# Designing a minibinder against a DUF3368 domain-containing protein from Euryarchaeota

Target sequence: MIVVSNTSPLIVLSNIGEFEILHRLFNKIIIPEGVAEEFGDSVPEWIEIRGVKNRILVDLLREKLHRGEAETIALAIELDADLVIIDDKAARNTAQSLGLRVTGTVGLILLAKRRGYYDEIKPVIEKLIKKGFRLSKEIIENILREAGEL

Starting binder: MELLIKLLAKAGGNNEEDFKAGVKIFLKKMSPEERKELAKELEERKDGKFAPVVEIMMKELEKYQ

This is the structural model for those sequences.
């Protein structure tokens, strides 16, 4: 399984102390060099850093997306990735239009619940909100309902 | 812009010959309306950092006039 991630999911999961779910869910993930630079910390050995070869595509995507997002999408295409982890709406829409399967930080937490890595995700969602991740009351209720916790 | 993004994503290749081949395949599958939209996107970018790839794509696109 080839999984490519943008910067936001790494930072957000690290900030709430839940970074290890990426390892448990996927065993290995790949990030482009731009994401590694934006993240700013060393990464564990189970995260592979790759350069993007299709720089022309990156340049075109950069017309409306940030570097990490553009490189994540371009790298995902080069690798024929099975999943791309992106939080930004515009970047998710672009990735989906190119045929990529996309999830975000909340999607990862829901998947981890389904895999039995969490008994309850409500405390995890509360940590997200406390650290500044913006979720409306309606979205929070839908997330908890999907998890069977409402 | 989505057609140009898709073309660059799918045509790929690390050399001009592979890129041209991918462009030909991609253009052949397009509708006339999609080719017209692509032509507009290419015209917008013919004078800049994309000029070399745009020139290749425009030359192939001319074959459908």
């Amino acid at each position: 399984m080839i999984v490519v991630s943008n910067t936001s999911p790494l930072i957000v999961l690290s900030n709430i102390g839940e970074f290890e779910i990426l390892h448990r869910l996927f065993n290995k993930i790949i990030i482009p060099e731009g994401v590694a630079e934006e993240f700013g910390d060393s990464v564990p050995e189970w995260i592979e850093i790759r350069g993007v070869k299709n720089r022309i595509l990156v340049d075109l995507l950069r017309e409306k997306l940030h570097r990490g997002e553009a490189e994540t999408i371009a790298l995902a295409i080069e690798l024929d990735a099975d999943l791309v982890i992106i939080d930004d709406k515009a970047a998710r829409n672009t990735a989906q239009s190119l045929g990529l399967r996309v999830t975000g930080t909340v999607g990862l937490i829901l998947l981890a619940k389904r895999r039995g890595y969490y008994d309850e995700i409500k405390p995890v969602i509360e940590k997200l909100i406390k650290k500044g991740f913006r979720l409306s009351k309606e979205i929070i209720e839908n997330i908890l309902r999907e998890a069977g916790e409402l | 812009m989505e057609l140009l993004i898709k073309l660059l994503a799918k045509a790929g290749g690390n050399n001009e010959e592979d890129f041209k081949a991918g462009v030909k395949i991609f253009l052949k599958k397009m509708s006339p309306e999609e080719r017209k939209e692509l032509a507009k996107e290419l015209e917008e970018r013919k004078d800049g950092k994309f000029a070399p790839v745009v020139e290749i794509m425009m030359k192939e696109l001319e074959k459908y006039q």

All structures and effects on binding here come from computation, and none has been measured.

## Helix 1 and the loop at position 45

The first mutant is K10R, in the binder's helix 1, where K10 has no steady contact with the target. Predicted affinity stands about level with that of the starting design, so the mutation is not kept. R10 hydrogen bonds to the backbone of target L98, but binder K6 loses its contact with that residue, and the two effects may cancel.

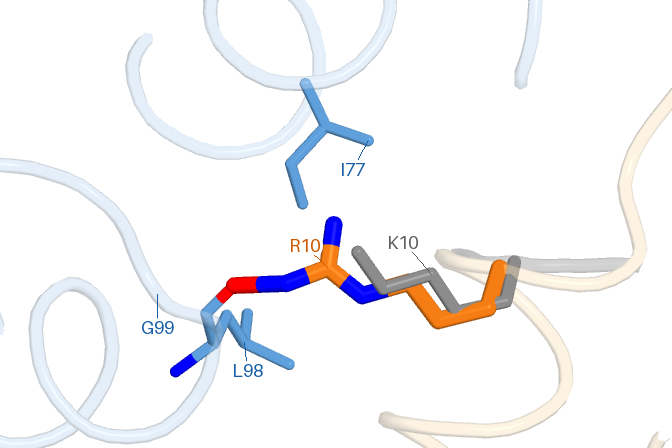
K10R near target I77, L98 and G99, with the old side chain gray, the new one orange and target residues blue. Only one of the repeated predictions is pictured each time, with dashes for its possible hydrogen bonds; the discussion ignores those that don't recur across predictions.

Next come I5V and R45M. Binder I5 rests against target L60, L61 and L98, while R45 lies on L60 and forms a salt bridge with E63. The computed verdict is strongly destabilizing for binding, and the pair is dropped. The model cannot place this binder reliably. Valine offers less hydrophobic surface and methionine has no charge, so either could be responsible.

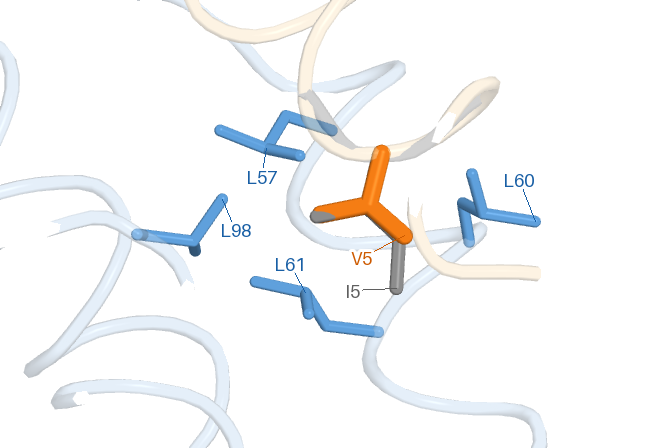
I5V with target L57, L60, L61 and L98.

A9N is paired with R45K. Binder A9 touches target I77, and R45 has its L60 contact and E63 salt bridge. This mutant is predicted to be far less able to bind and is discarded. Its position on the target is uncertain. Asparagine may be too large and polar beside I77, or lysine may lack arginine's reach.

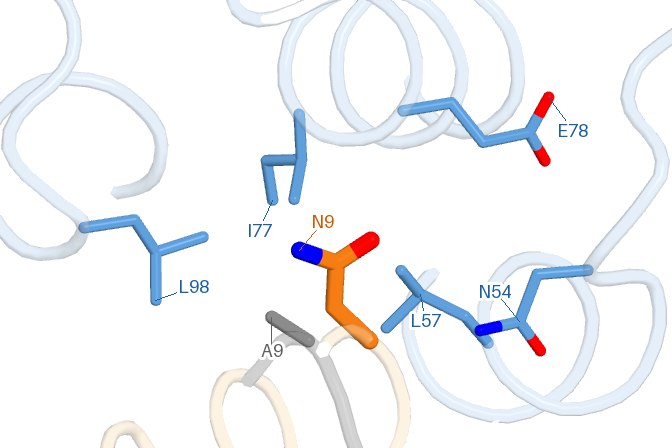
A9N with target N54, L57, I77, E78 and L98.

## Around the target's L60

L3Y and F50L go in together. Binder L3 has no steady target contact, while F50, in helix 4, covers target I56, D59 and L60. The takeaway is that predicted binding improves, making this the best design so far. Y3 makes no steady contact either, and L50 keeps only L60. Binder K49 gains a salt bridge to D59, while K6 loses L98. Removing the ring may give K49 better access to D59, though neither mutation is tested alone.

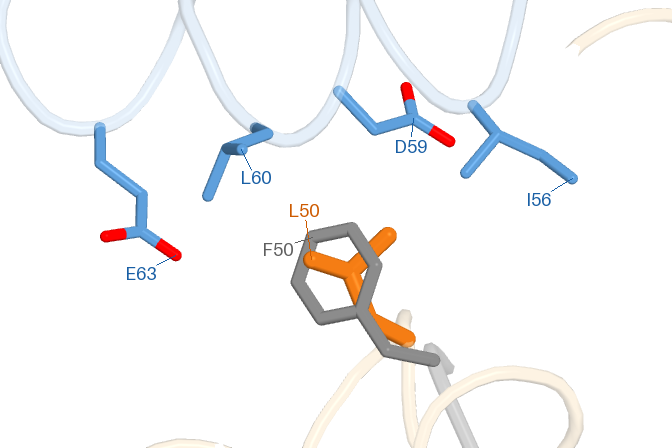
F50L with target I56, D59, L60 and E63.

On that background come M1S and I5L. Binder M1 now touches target L60 and L61, and I5 touches those two plus L98. Predicted affinity rises above that of the best design so far, and both mutations carry forward. S1 has no steady contact, L5 keeps the same partners, and binder L8 loses target L57. The contacts don't explain the gain, although leucine generally suits a helix better than isoleucine.

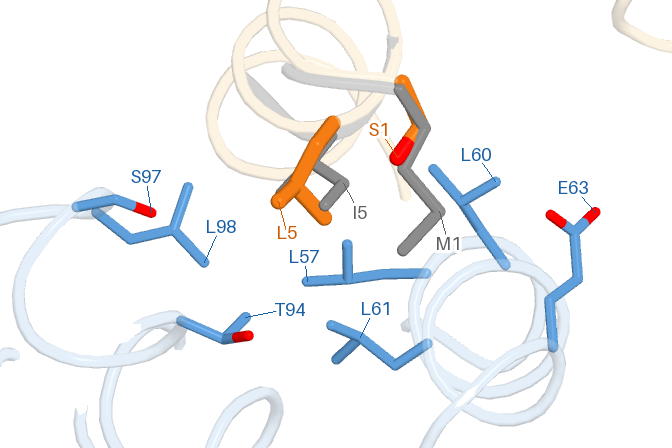
I5L and M1S with target L57, L60, L61, E63, T94, S97 and L98.

The next mutant combines E44P, at a binder loop position with no steady target contact, and V53A, where the helix 4 valine touches target I56. The pair is computed to be stabilizing for binding and joins the best design so far. A53 still touches I56, P44 makes no steady contact, and binder L8 regains L57. Proline might stiffen the loop beside R45, or alanine might let the binder settle closer.

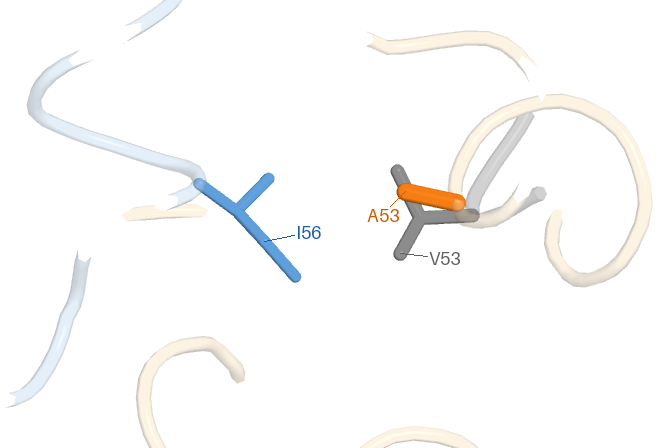
V53A beside target I56.

L5F comes with L50M. Binder L5 contacts target L60, L61 and L98, and L50 currently contacts I56 and L60. This mutant is expected to be much less able to bind, so it is set aside. F5 keeps the same partners, while M50 holds only L60. The ring may fit poorly among the target's leucines, but methionine could also contribute.

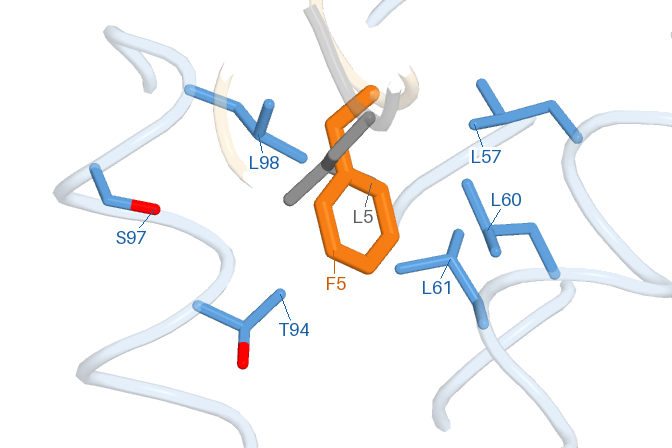
L5F with target L57, L60, L61, T94, S97 and L98.

L5F then appears with K49R, replacing the leucine against target L60, L61 and L98 and the loop lysine against D59. Predicted binding deteriorates sharply, and neither mutation is kept. Yet F5 adds a contact with L57, and R49 forms a salt bridge with D59, so more contacts need not mean a better fit. The shared phenylalanine is the likeliest culprit in both mutants, though it is never isolated.

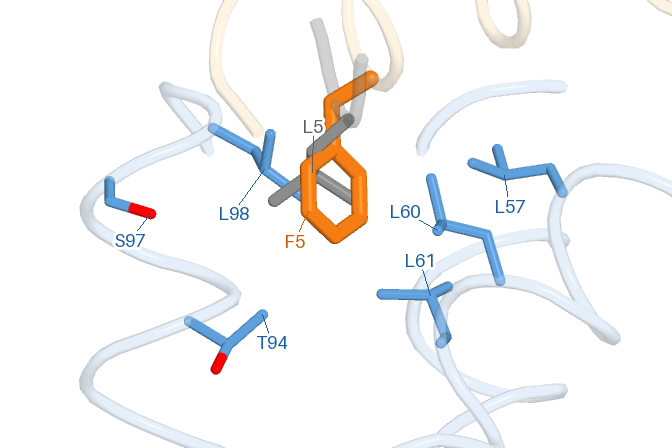
L5F and the surrounding target residues L57, L60, L61, T94, S97 and L98.

## Along helices 1 and 4

L8D and A9G change neighbors in the binder's helix 1. L8 nestles against target I56, L57 and L60, with a backbone hydrogen bond to N54, and A9 touches I77. Modelled affinity falls far below that of the best design so far, which stays unchanged. No dependable binding arrangement emerges. Aspartate would put a charge against hydrophobic side chains, and glycine could loosen the helix.

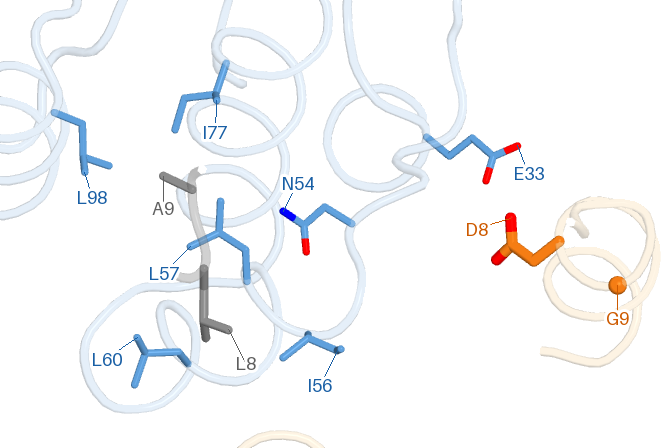
L8D and A9G laid onto the earlier design's pose, with target E33, N54, I56, L57, L60, I77 and L98.

E62A changes a binder residue in helix 4 that has no steady target contact. The computed verdict is roughly neutral for binding, and the mutation is not adopted. A62 makes no steady contact either, as you would expect away from the interface.

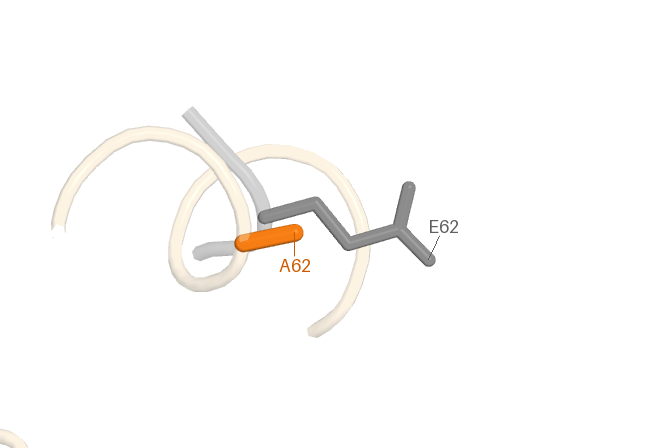
E62A, with no target residue close enough to draw.

L4V and L8R alter two binder leucines: L4 touches target L60, and L8 touches I56, L57 and L60. The pair is predicted to leave the binder far less able to bind and is dropped. The model finds no convincing placement. Arginine, like aspartate, would bring charge to a hydrophobic patch, while the shorter valine might not reach L60.

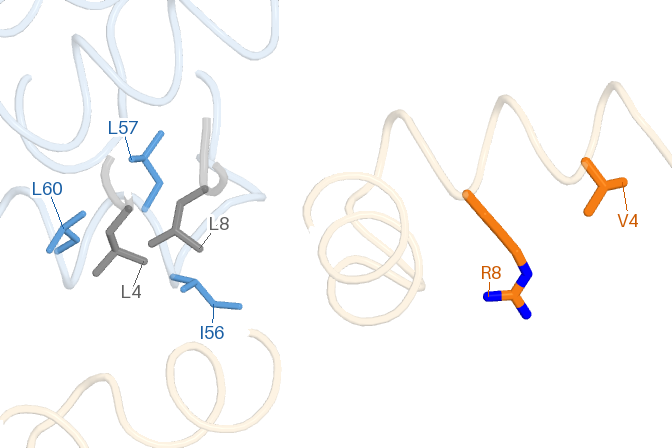
L8R and L4V laid onto the earlier design's pose, with target I56, L57 and L60.

In helix 4, L50K accompanies A53T. Binder L50 rests on target I56 and L60, and A53 on I56. The takeaway here is a steep decline in predicted binding, so neither stays. With the complex uncertain, I can only infer that lysine's charge or threonine's hydroxyl suits this nonpolar surface poorly. Size alone is a weaker explanation, since earlier designs accommodate F50 and V53.

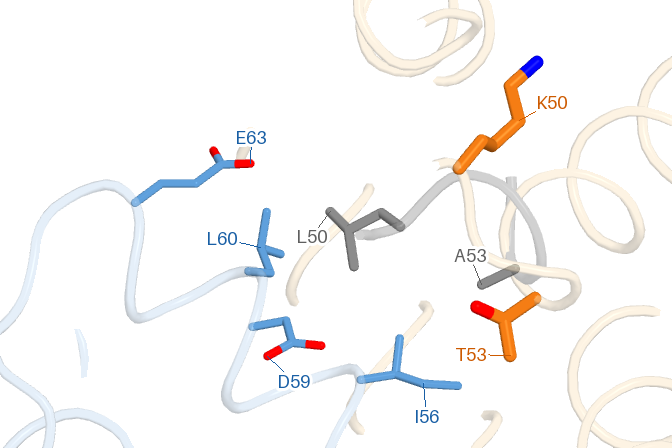
L50K and A53T laid onto the earlier design's pose, with target I56, D59, L60 and E63.

## The binder's loops and the target's N54 to E63 stretch

M30A and R45H both fall in binder loops. M30 has no steady target contact, while R45 lies on target L60 and pairs with E63. Predicted affinity stands below that of the best design so far, and the pair is left behind. A30 makes no steady contact, and H45 hydrogen bonds to E63 but loses the salt bridge and L60. Binder N14 gains a contact with target K53, and K49 a salt bridge to D59. These may not make up for losing arginine, though M30A could also affect the fold.

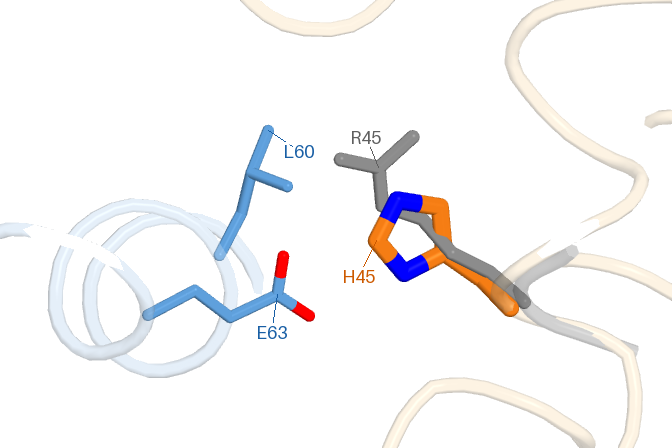
R45H with target L60 and E63.

K6M is combined with L8Q. Binder K6 only grazes target S97 and L98, whereas L8 sits against I56, L57 and L60. The modelled effect on binding is heavily destabilizing, and the mutant is discarded. It cannot be positioned with confidence. Glutamine is uncharged, so the position 8 mutants together suggest that polarity itself is the trouble, although each carries a second mutation.

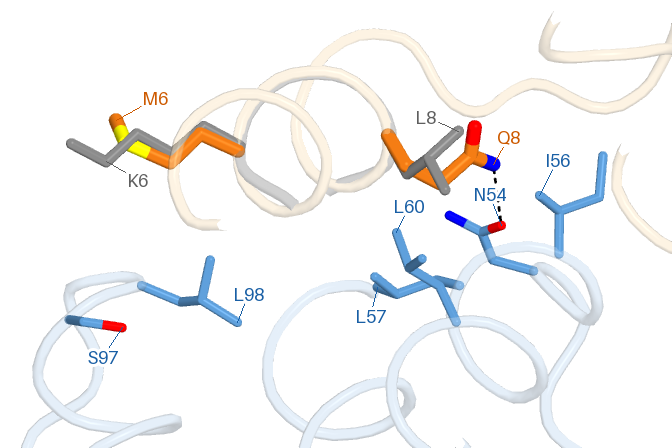
L8Q and K6M with target N54, I56, L57, L60, S97 and L98.

G13S changes a binder loop glycine whose backbone hydrogen bonds to target N54. This mutant is expected to be better able to bind and becomes the best design so far. S13 only brushes N54 and I56, without the hydrogen bond, and binder L50 gains a contact with D59. The improvement belongs to this single mutation, but the contacts don't clearly explain it. Serine may restrain the loop.

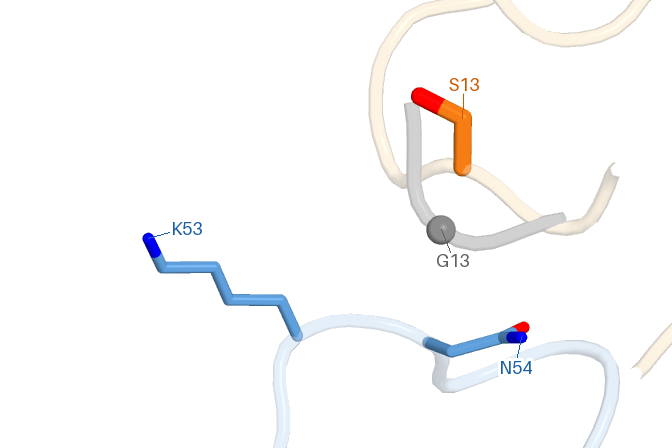
G13S with target K53 and N54.

L5M and R45M replace the binder leucine against target L60, L61 and L98 and the arginine that touches L60 and pairs with E63. Predicted binding deteriorates badly, so both are dropped. As with the earlier R45M mutant, no trustworthy complex is found. That points toward the lost salt bridge, but both mutants also change position 5.

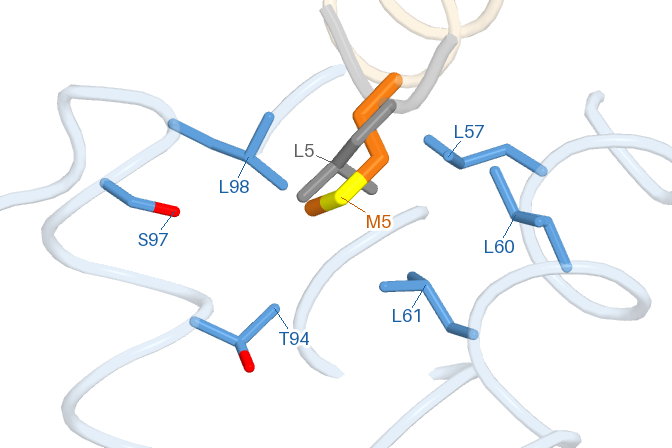
L5M with target L57, L60, L61, T94, S97 and L98.

F19D is paired with L50K. Binder F19, in helix 2, touches target I56, and L50 now touches D59 and L60. Computed affinity lands far below that of the best design so far, and neither mutation is kept. The binding mode is unresolved. Both mutations trade hydrophobic contacts for charges, and losing F19 might also weaken the binder's core.

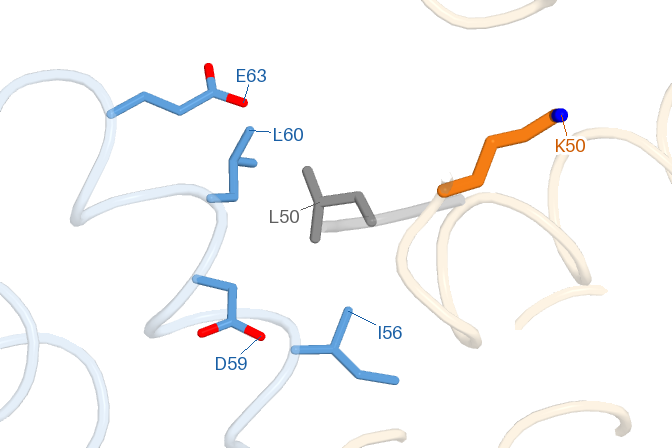
L50K laid onto the earlier design's pose, with target I56, D59, L60 and E63.

## What this target wants from a binder

The best design overall carries M1S, L3Y, I5L, G13S, E44P, F50L and V53A. It is predicted to bind far better than the start, with a confidently modelled interface.

Final binder: SEYLLKLLAKAGSNNEEDFKAGVKIFLKKMSPEERKELAKELEPRKDGKLAPAVEIMMKELEKYQ

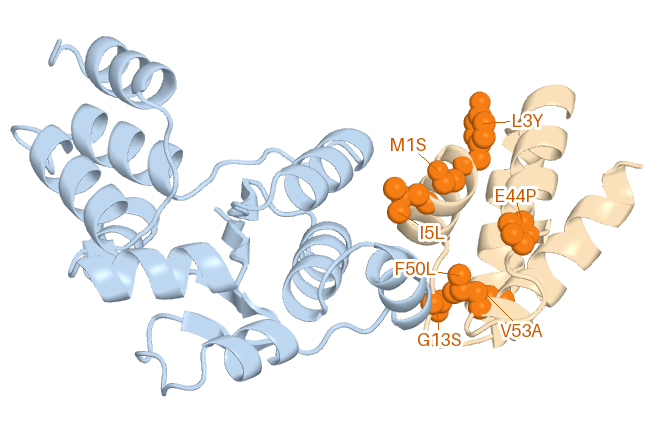
The final complex, with the target pale blue, the binder pale orange and side chains that differ from the start as orange spheres.

The predictions favor aliphatic side chains around the target's L60, which binder L4, L5, L8 and L50 all touch. L5 extends to target L61 and L98, while L8 covers I56 and L57 and hydrogen bonds through its backbone to N54. Nonpolar F19 and A53 also meet I56. Positive charges are favored beside this patch, with binder R45 pairing with target E63 and K49 with D59. Serine is preferred over glycine at binder position 13.

The predictions argue against polar or charged residues at binder positions 8 and 50, phenylalanine at 5, and replacing R45. Those warnings all come from double mutants, so treat them as recurring patterns whose individual causes remain unproven.